# Shaping a minibinder against a Pam3 gp18 domain protein

The target was a cyanophage baseplate Pam3 plug gp18 domain-containing protein from Silvanigrellales, possibly just one domain of it.

Target sequence: MALFEIPLLKSKYYEFSIPLDGTVFNFEFCWNERSERFFISLYDSEKNLIISSVPAVIKIPLFYGIKEKKLPNGKLFFIDTTNSLKKYIFQDFGTKIKLFYEGKG

The site lay near the target's N-terminus, taking in the stretch from M1 to S11, the strand from Y13 to P19, and the loop residue D21. The binder was a 70-residue miniprotein.

Starting binder: GKATFTVREFPPDENGKLRKLAELEIEYEADENGVMPPSVVKIVRDLAYKLKEEALKEFGKPNKLKVTLN

A model of the two together, with the target as the first chain:
């Protein structure tokens, strides 16, 4: 069982590819100014869409309850490392809020 | 392992395009579980931020950086 941090960037829009349990996934992060939320889209290694525009929520696994076989086998979740936030703002991501992947390996 | 990070200008330009500001490619030695070490996570975060800052100052050219960590 492995738990590791996936780096979050100080940008309102960014993409990255990273291996999770040996399989490469492509993430797209977009900050929505109107709703004041990050939305995450996930693509497979060939950049085919797996799931689009999932809102970032603290503590709850990002894809909780979603039946999609192409999702990573482990759990992705955002953690408020200060344990004090009631509502996040853009500046909290990458500082107070960090993204973790809990893999099976 | 290998991870790539791409930072784009936001909001979109007048043509609706998200211009690339920075691209970071990191090759690193994964641990026995295939996990990115915490030191690599810190380096990625710090470098991506610096590349974005420099790109915003320089107009028109995205900053690209490839780093190999052993």
């Amino acid at each position: 069982m492995a738990l590791f941090e996936i780096p979050l960037l100080k940008s309102k829009y960014y993409e990255f590819s990273i291996p999770l349990d040996g399989t490469v996934f492509n993430f797209e992060f977009c900050w929505n100014e109107r709703s004041e939320r990050f939305f995450i889209s996930l693509y497979d290694s060939e950049k085919n869409l797996i799931i689009s525009s999932v809102p970032a929520v603290i503590k709850i696994p990002l894809f909780y309850g979603i039946k999609e076989k192409k999702l990573p086998n482990g759990k992705l979740f955002f953690i408020d490392t200060t344990n004090s936030l009631k509502k996040y703002i853009f500046q909290d991501f990458g500082t107070k809020i960090k993204l973790f992947y809990e893999g099976k390996g | 392992g290998k991870a790539t990070f791409t930072v784009r200008e936001f909001p979109p330009d007048e043509n609706g395009k998200l211009r690339k500001l920075a691209e970071l490619e990191i090759e690193y030695e994964a641990d026995e579980n295939g996990v990115m070490p915490p030191s690599v996570v810190k380096i990625v975060r710090d470098l991506a931020y610096k590349l974005k800052e420099e790109a915003l100052k320089e107009f028109g050219k995205p900053n690209k950086l490839k780093v190999t960590l052993n």

Every structure and binding outcome here was computed, and none was measured. Each mutant was built on, and compared with, the best design so far, called the incumbent. The first incumbent was the starting binder, which could not be placed reliably on the target.

## 1. F5Q and R45T

F5Q with R45T was evaluated for binding, and the prediction was unfavorable. The pair removed an aromatic ring from the binder's first strand and a charge from its helix. Neither design docked convincingly, so contacts could not explain the decline.

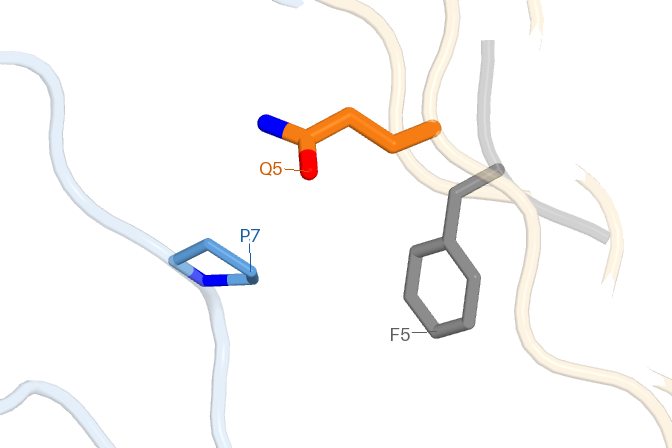
F5Q near target P7, with the old binder laid onto the new pose (old side chain gray, new orange, target residues blue). These views use one predicted model apiece and draw its polar contacts as dashes; only those that persist from model to model count as bonds in the text.

## 2. F10E and N33Y

With F10E and N33Y, the binder was predicted to hold the target more loosely. A first-strand ring became an acid, and a loop amide became a ring. The placement remained uncertain, leaving no contacts to interpret.

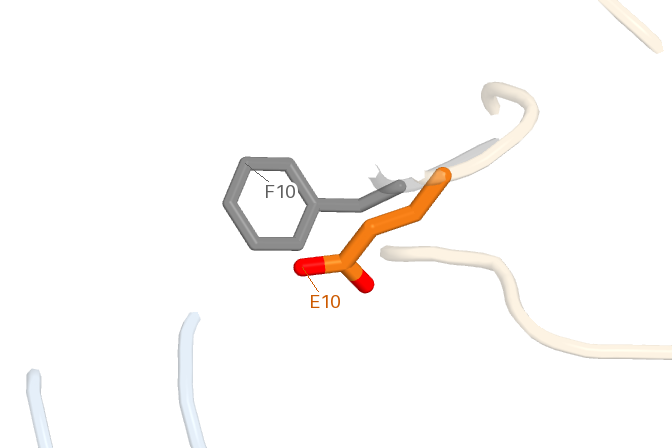
F10E, with the old binder laid onto the new pose and no target residue close enough to draw.

## 3. E9D and N63R

E9D and N63R greatly stabilized the modelled complex, and both were carried forward. A credible pose emerged, with the binder's first strand paired against the target's strand. Yet the shorter acid, binder D9, only grazed target Y13, and binder R63, in the third strand, made no lasting contact. Their own contacts did not explain the gain.

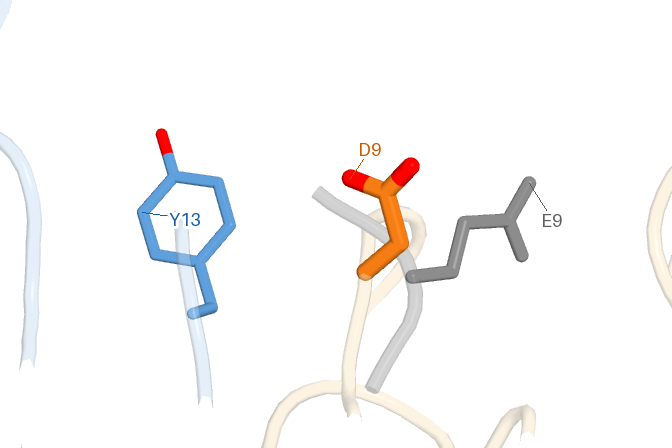
E9D beside target Y13.

## 4. P11I and M36L

Predicted affinity after P11I and M36L stood above the incumbent's, and both were kept. Binder position 11, in the first strand, stayed off the target, while loop position 36 moved from target P7 to the ring of target F4, a natural partner for leucine.

The strand pairing also shifted by two residues. Binder T6 replaced binder T4 in backbone hydrogen bonding to target S17, binder F5 moved from target L9 to I18, and binder V7 took over target L9. This new register may have fitted better, though neither substitution could be credited alone.

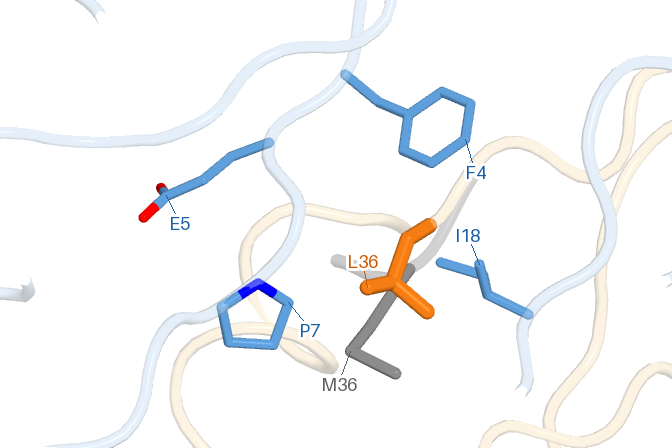
M36L with target F4, E5, P7 and I18.

## 5. R8P

Predicted binding after R8P was sharply reduced, and no reliable pose remained. Binder R8, in the first strand, had met target E15 through backbone hydrogen bonding, packing and a salt bridge, despite lying near the like-charged target K47. Proline lacks a backbone NH and distorts strands, so it probably broke the pairing.

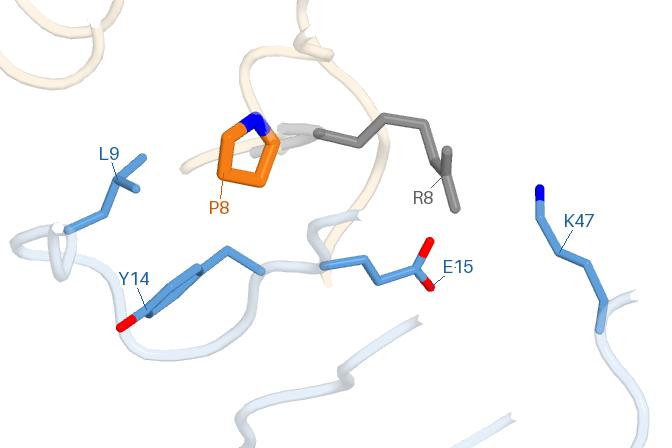
R8P laid onto the earlier design's pose, with target L9, Y14, E15 and K47.

## 6. R8H

In silico, the R8H mutant's affinity fell far below the incumbent's. Histidine touched and hydrogen-bonded to target E15, but the salt bridge vanished and its backbone paired with target Y13 instead. The strand had slipped back to its earlier register, which suggested that local contacts could not make up for poorer alignment.

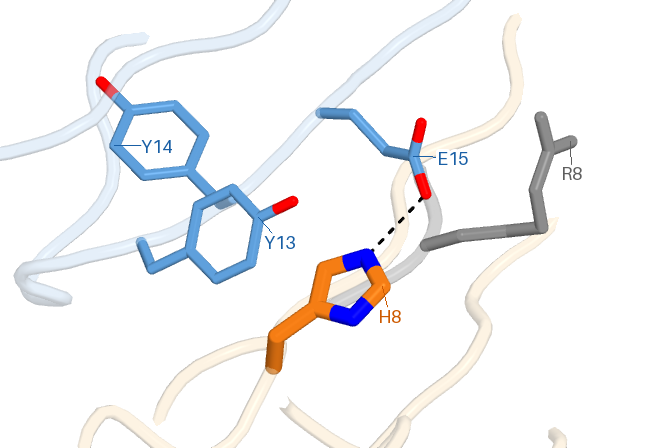
R8H with target Y13, Y14 and E15, the old binder laid onto the new pose.

## 7. R8H and Y28N

R8H was next evaluated with Y28N, and the prediction was strongly unfavorable. Binder Y28, in the second strand, had only brushed target P19, yet this mutant lost any dependable pose. Since R8H was damaging alone, the share due to Y28N was unclear.

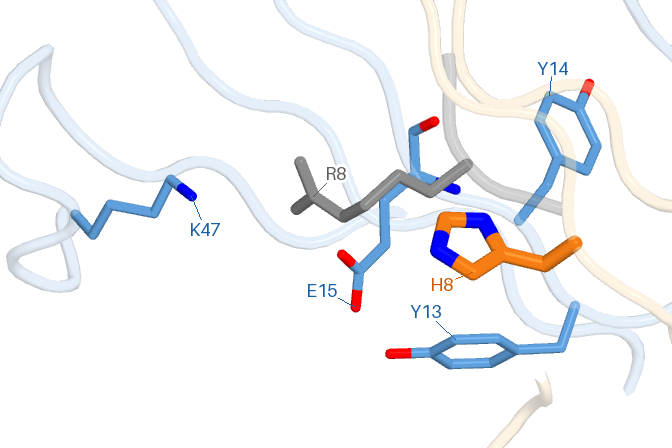
R8H laid onto the earlier design's pose, with target Y13, Y14, E15 and K47.

## 8. V7H and L36M

With V7H and L36M, predicted binding was about as tight as before, and the incumbent stayed. Binder H7, in the first strand, kept valine's contacts with target L9 and F16 and added Y14. Binder M36 reached target P7 as well as F4. Gains elsewhere came with losses, including binder K52's hydrogen bond to target S11, so the changes may have cancelled.

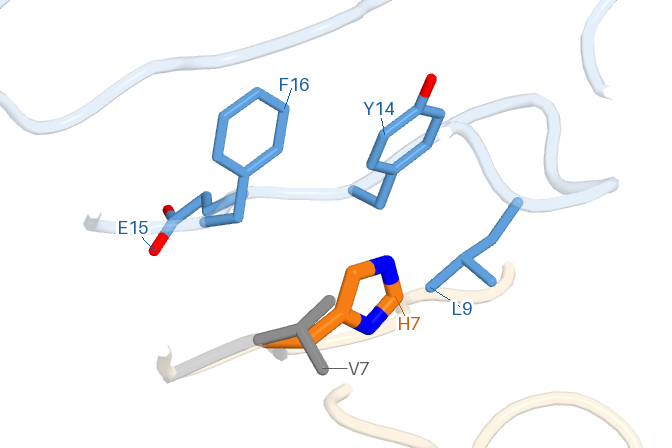
V7H with target L9, Y14, E15 and F16.

## 9. L18R and V41R

L18R and V41R severely destabilized the modelled complex, leaving no trustworthy pose. Binder L18, in the second strand, had rested against target Y13, and binder V41, in the helix, against target E5 and P7. Long, charged arginines probably suited one or both of these close contacts poorly, even with an acid nearby.

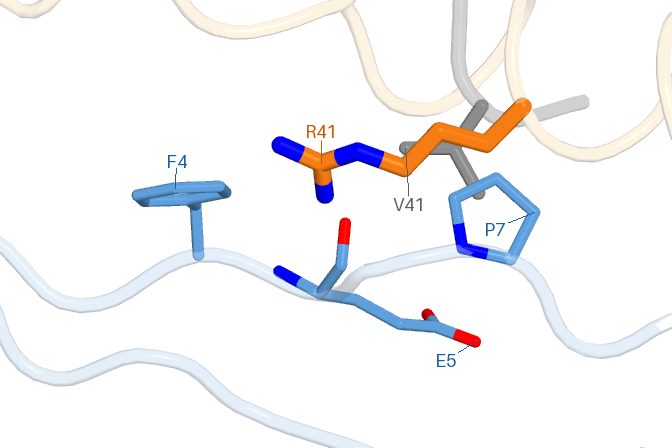
V41R with target F4, E5 and P7.

## 10. L18P and N33D

Predicted affinity after L18P and N33D stood below the incumbent's. Binder P18 still lay against target Y13, and the binder's loop position 33 remained peripheral, skimming target F4 and D21. The first strand reverted to its earlier register, however, a plausible source of the loss.

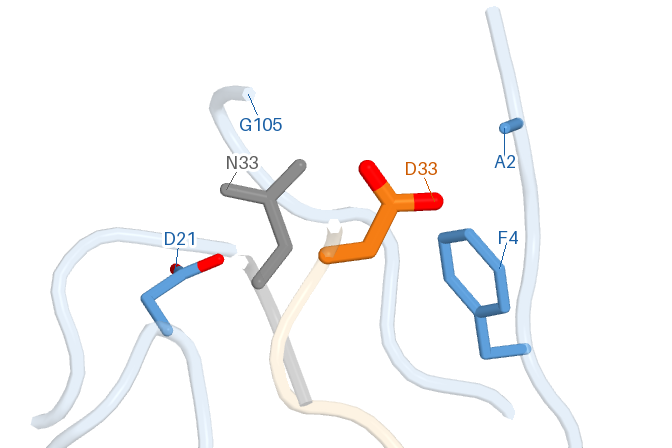
N33D with target A2, F4, D21 and G105.

## 11. Y28V and L36M

Predicted binding after Y28V and L36M was much reduced. Binder V28 lost tyrosine's light touch on target P19, and binder position 36 left target F4 for I18. Because L36M had been tolerated alongside V7H, suspicion fell on the missing tyrosine, which may have supported the binder's fold.

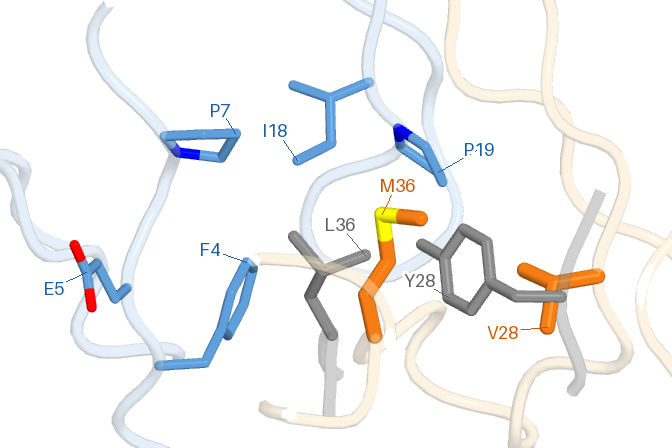
L36M and Y28V with target F4, E5, P7, I18 and P19.

## 12. A48M

In silico, the A48M mutant's affinity improved over the incumbent's, and the substitution was adopted. This helix position met target L9 both before and after. The longer, flexible methionine probably covered that hydrophobic side chain more fully, outweighing losses elsewhere, such as binder Y49's contact with target K10.

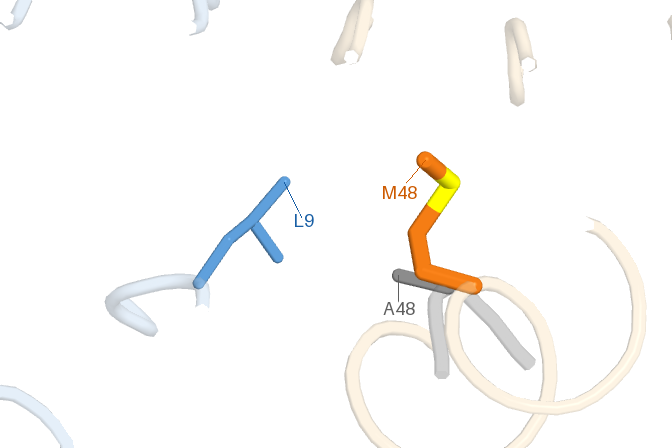
A48M beside target L9.

## 13. R8Y and L36T

R8Y with L36T was evaluated, and the computed verdict was strongly unfavorable. No convincing pose survived. Binder position 8 had paired with target E15 and binder L36 had leaned on target F4, so either the bulky ring or the small, polar threonine could have been responsible.

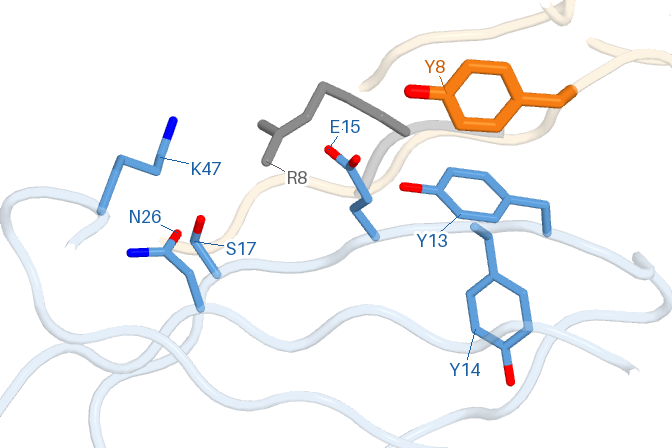
R8Y laid onto the earlier design's pose, with target Y13, Y14, E15, S17, N26 and K47.

## 14. L36T and M48Q

With L36T and M48Q, the binder was predicted to hold far more loosely, and its placement again became uncertain. Both substitutions put polar groups where hydrophobic side chains had met target F4 and L9. Burying such groups without hydrogen-bond partners is costly, which could explain the result.

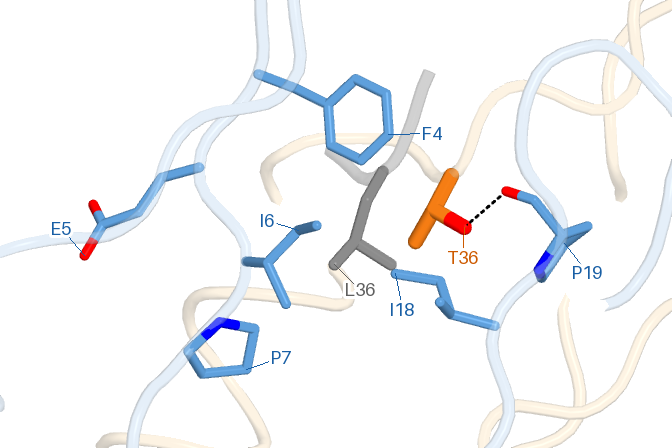
L36T with target F4, E5, I6, P7, I18 and P19.

## 15. K57A and L65K

K57A and L65K stabilized the modelled complex and joined the incumbent. Neither binder position, 57 in the helix or 65 in the third strand, touched the target steadily before or after, and binder V35 lost contact with target A2. The interface offered no explanation, so the benefit may have been indirect.

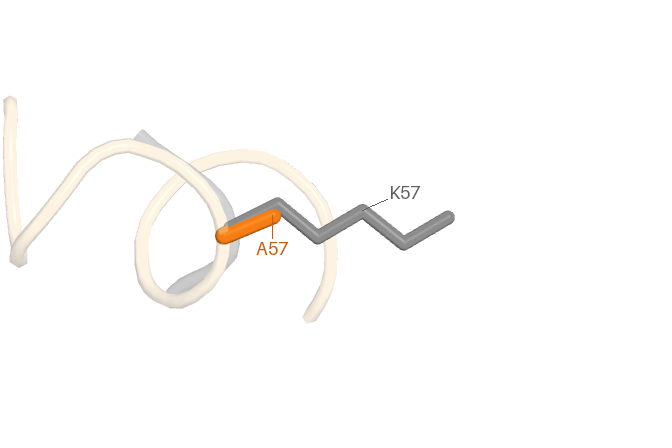
K57A, with no target residue close enough to draw.

## 16. F5M and R8I

Predicted affinity after F5M and R8I stood above the incumbent's, and both were retained. Binder M5 kept phenylalanine's hydrophobic contacts with target P7, F16 and I18. Binder I8 preserved backbone pairing with target E15, giving up both the salt bridge and the like-charge approach to target K47. The salt bridge was therefore dispensable here. Strand-favoring isoleucine may have held the register where histidine had not, though its effect was not separated from that of F5M.

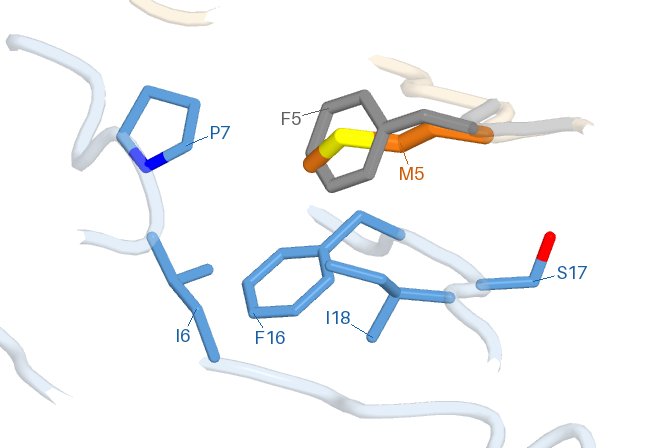
F5M with target I6, P7, F16, S17 and I18.

## 17. Y28D and K52R

Predicted binding after Y28D and K52R dropped steeply. Binder D28 lost tyrosine's glancing contacts with target I18 and P19. In the helix, binder K52 had hydrogen-bonded to the backbone of target K10, whereas arginine merely skimmed target K10 and S11. Binder L36 also left target F4. Either substitution could have cost binding.

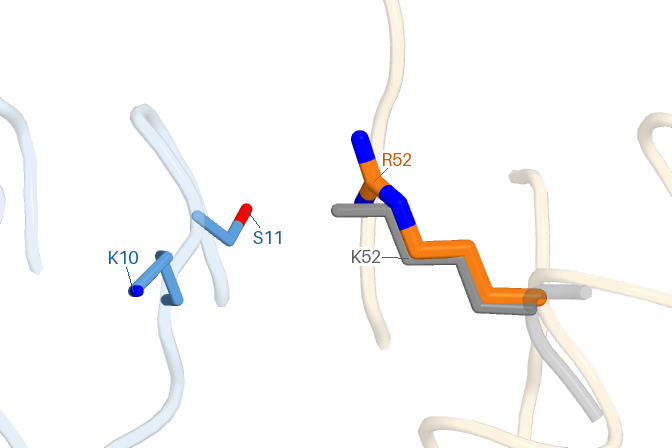
K52R with target K10 and S11.

## 18. T6N

In silico, the T6N mutant's affinity was on par with that of the incumbent, which stayed. Binder N6 kept threonine's backbone pairing with target S17 and added side-chain hydrogen bonding to it. Such bonds compete with water, which may be why they brought no clear gain.

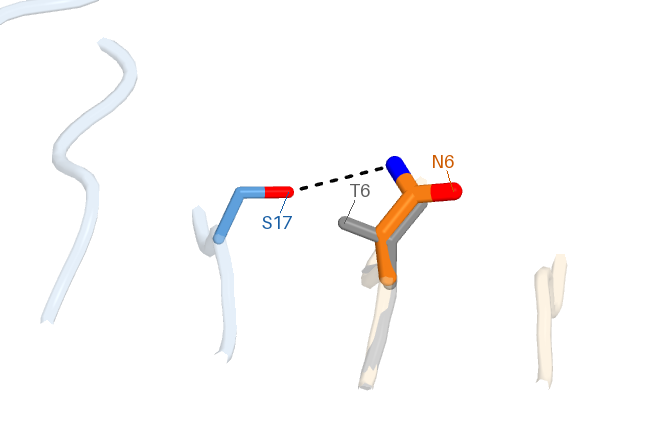
T6N beside target S17.

## What the target wants

The best design was mutant 16, carrying F5M, R8I, E9D, P11I, M36L, A48M, K57A, N63R and L65K. It had a confidently modelled interface and far better predicted binding than the start.

Final binder: GKATMTVIDFIPDENGKLRKLAELEIEYEADENGVLPPSVVKIVRDLMYKLKEEALAEFGKPRKKKVTLN

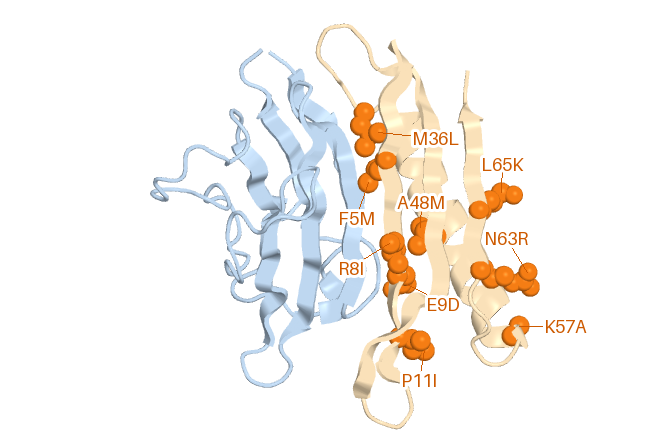
The whole final complex, target pale blue and binder pale orange, with side chains that differ from the start as orange spheres.

The predictions favored a strand held in register, with the backbones of binder positions 6, 8 and 10 paired to target S17, E15 and Y13. They also favored hydrophobic cover: binder M5 over target P7, F16 and I18; binder V7 and M48 on target L9; binder V35 and L36 on target F4; binder V41 and V44 on target P7; and binder F10 and L18 on target Y13. Polar contacts completed the modelled interface, with binder D9 bonding to target S11, binder R45 to target E5, and binder K52 to the backbone of target K10.

The predictions disfavored proline or histidine at binder position 8. On evidence from paired substitutions only, they also disfavored tyrosine there, the loss of binder Y28, and polar or charged side chains at binder positions 18, 36, 41 and 48.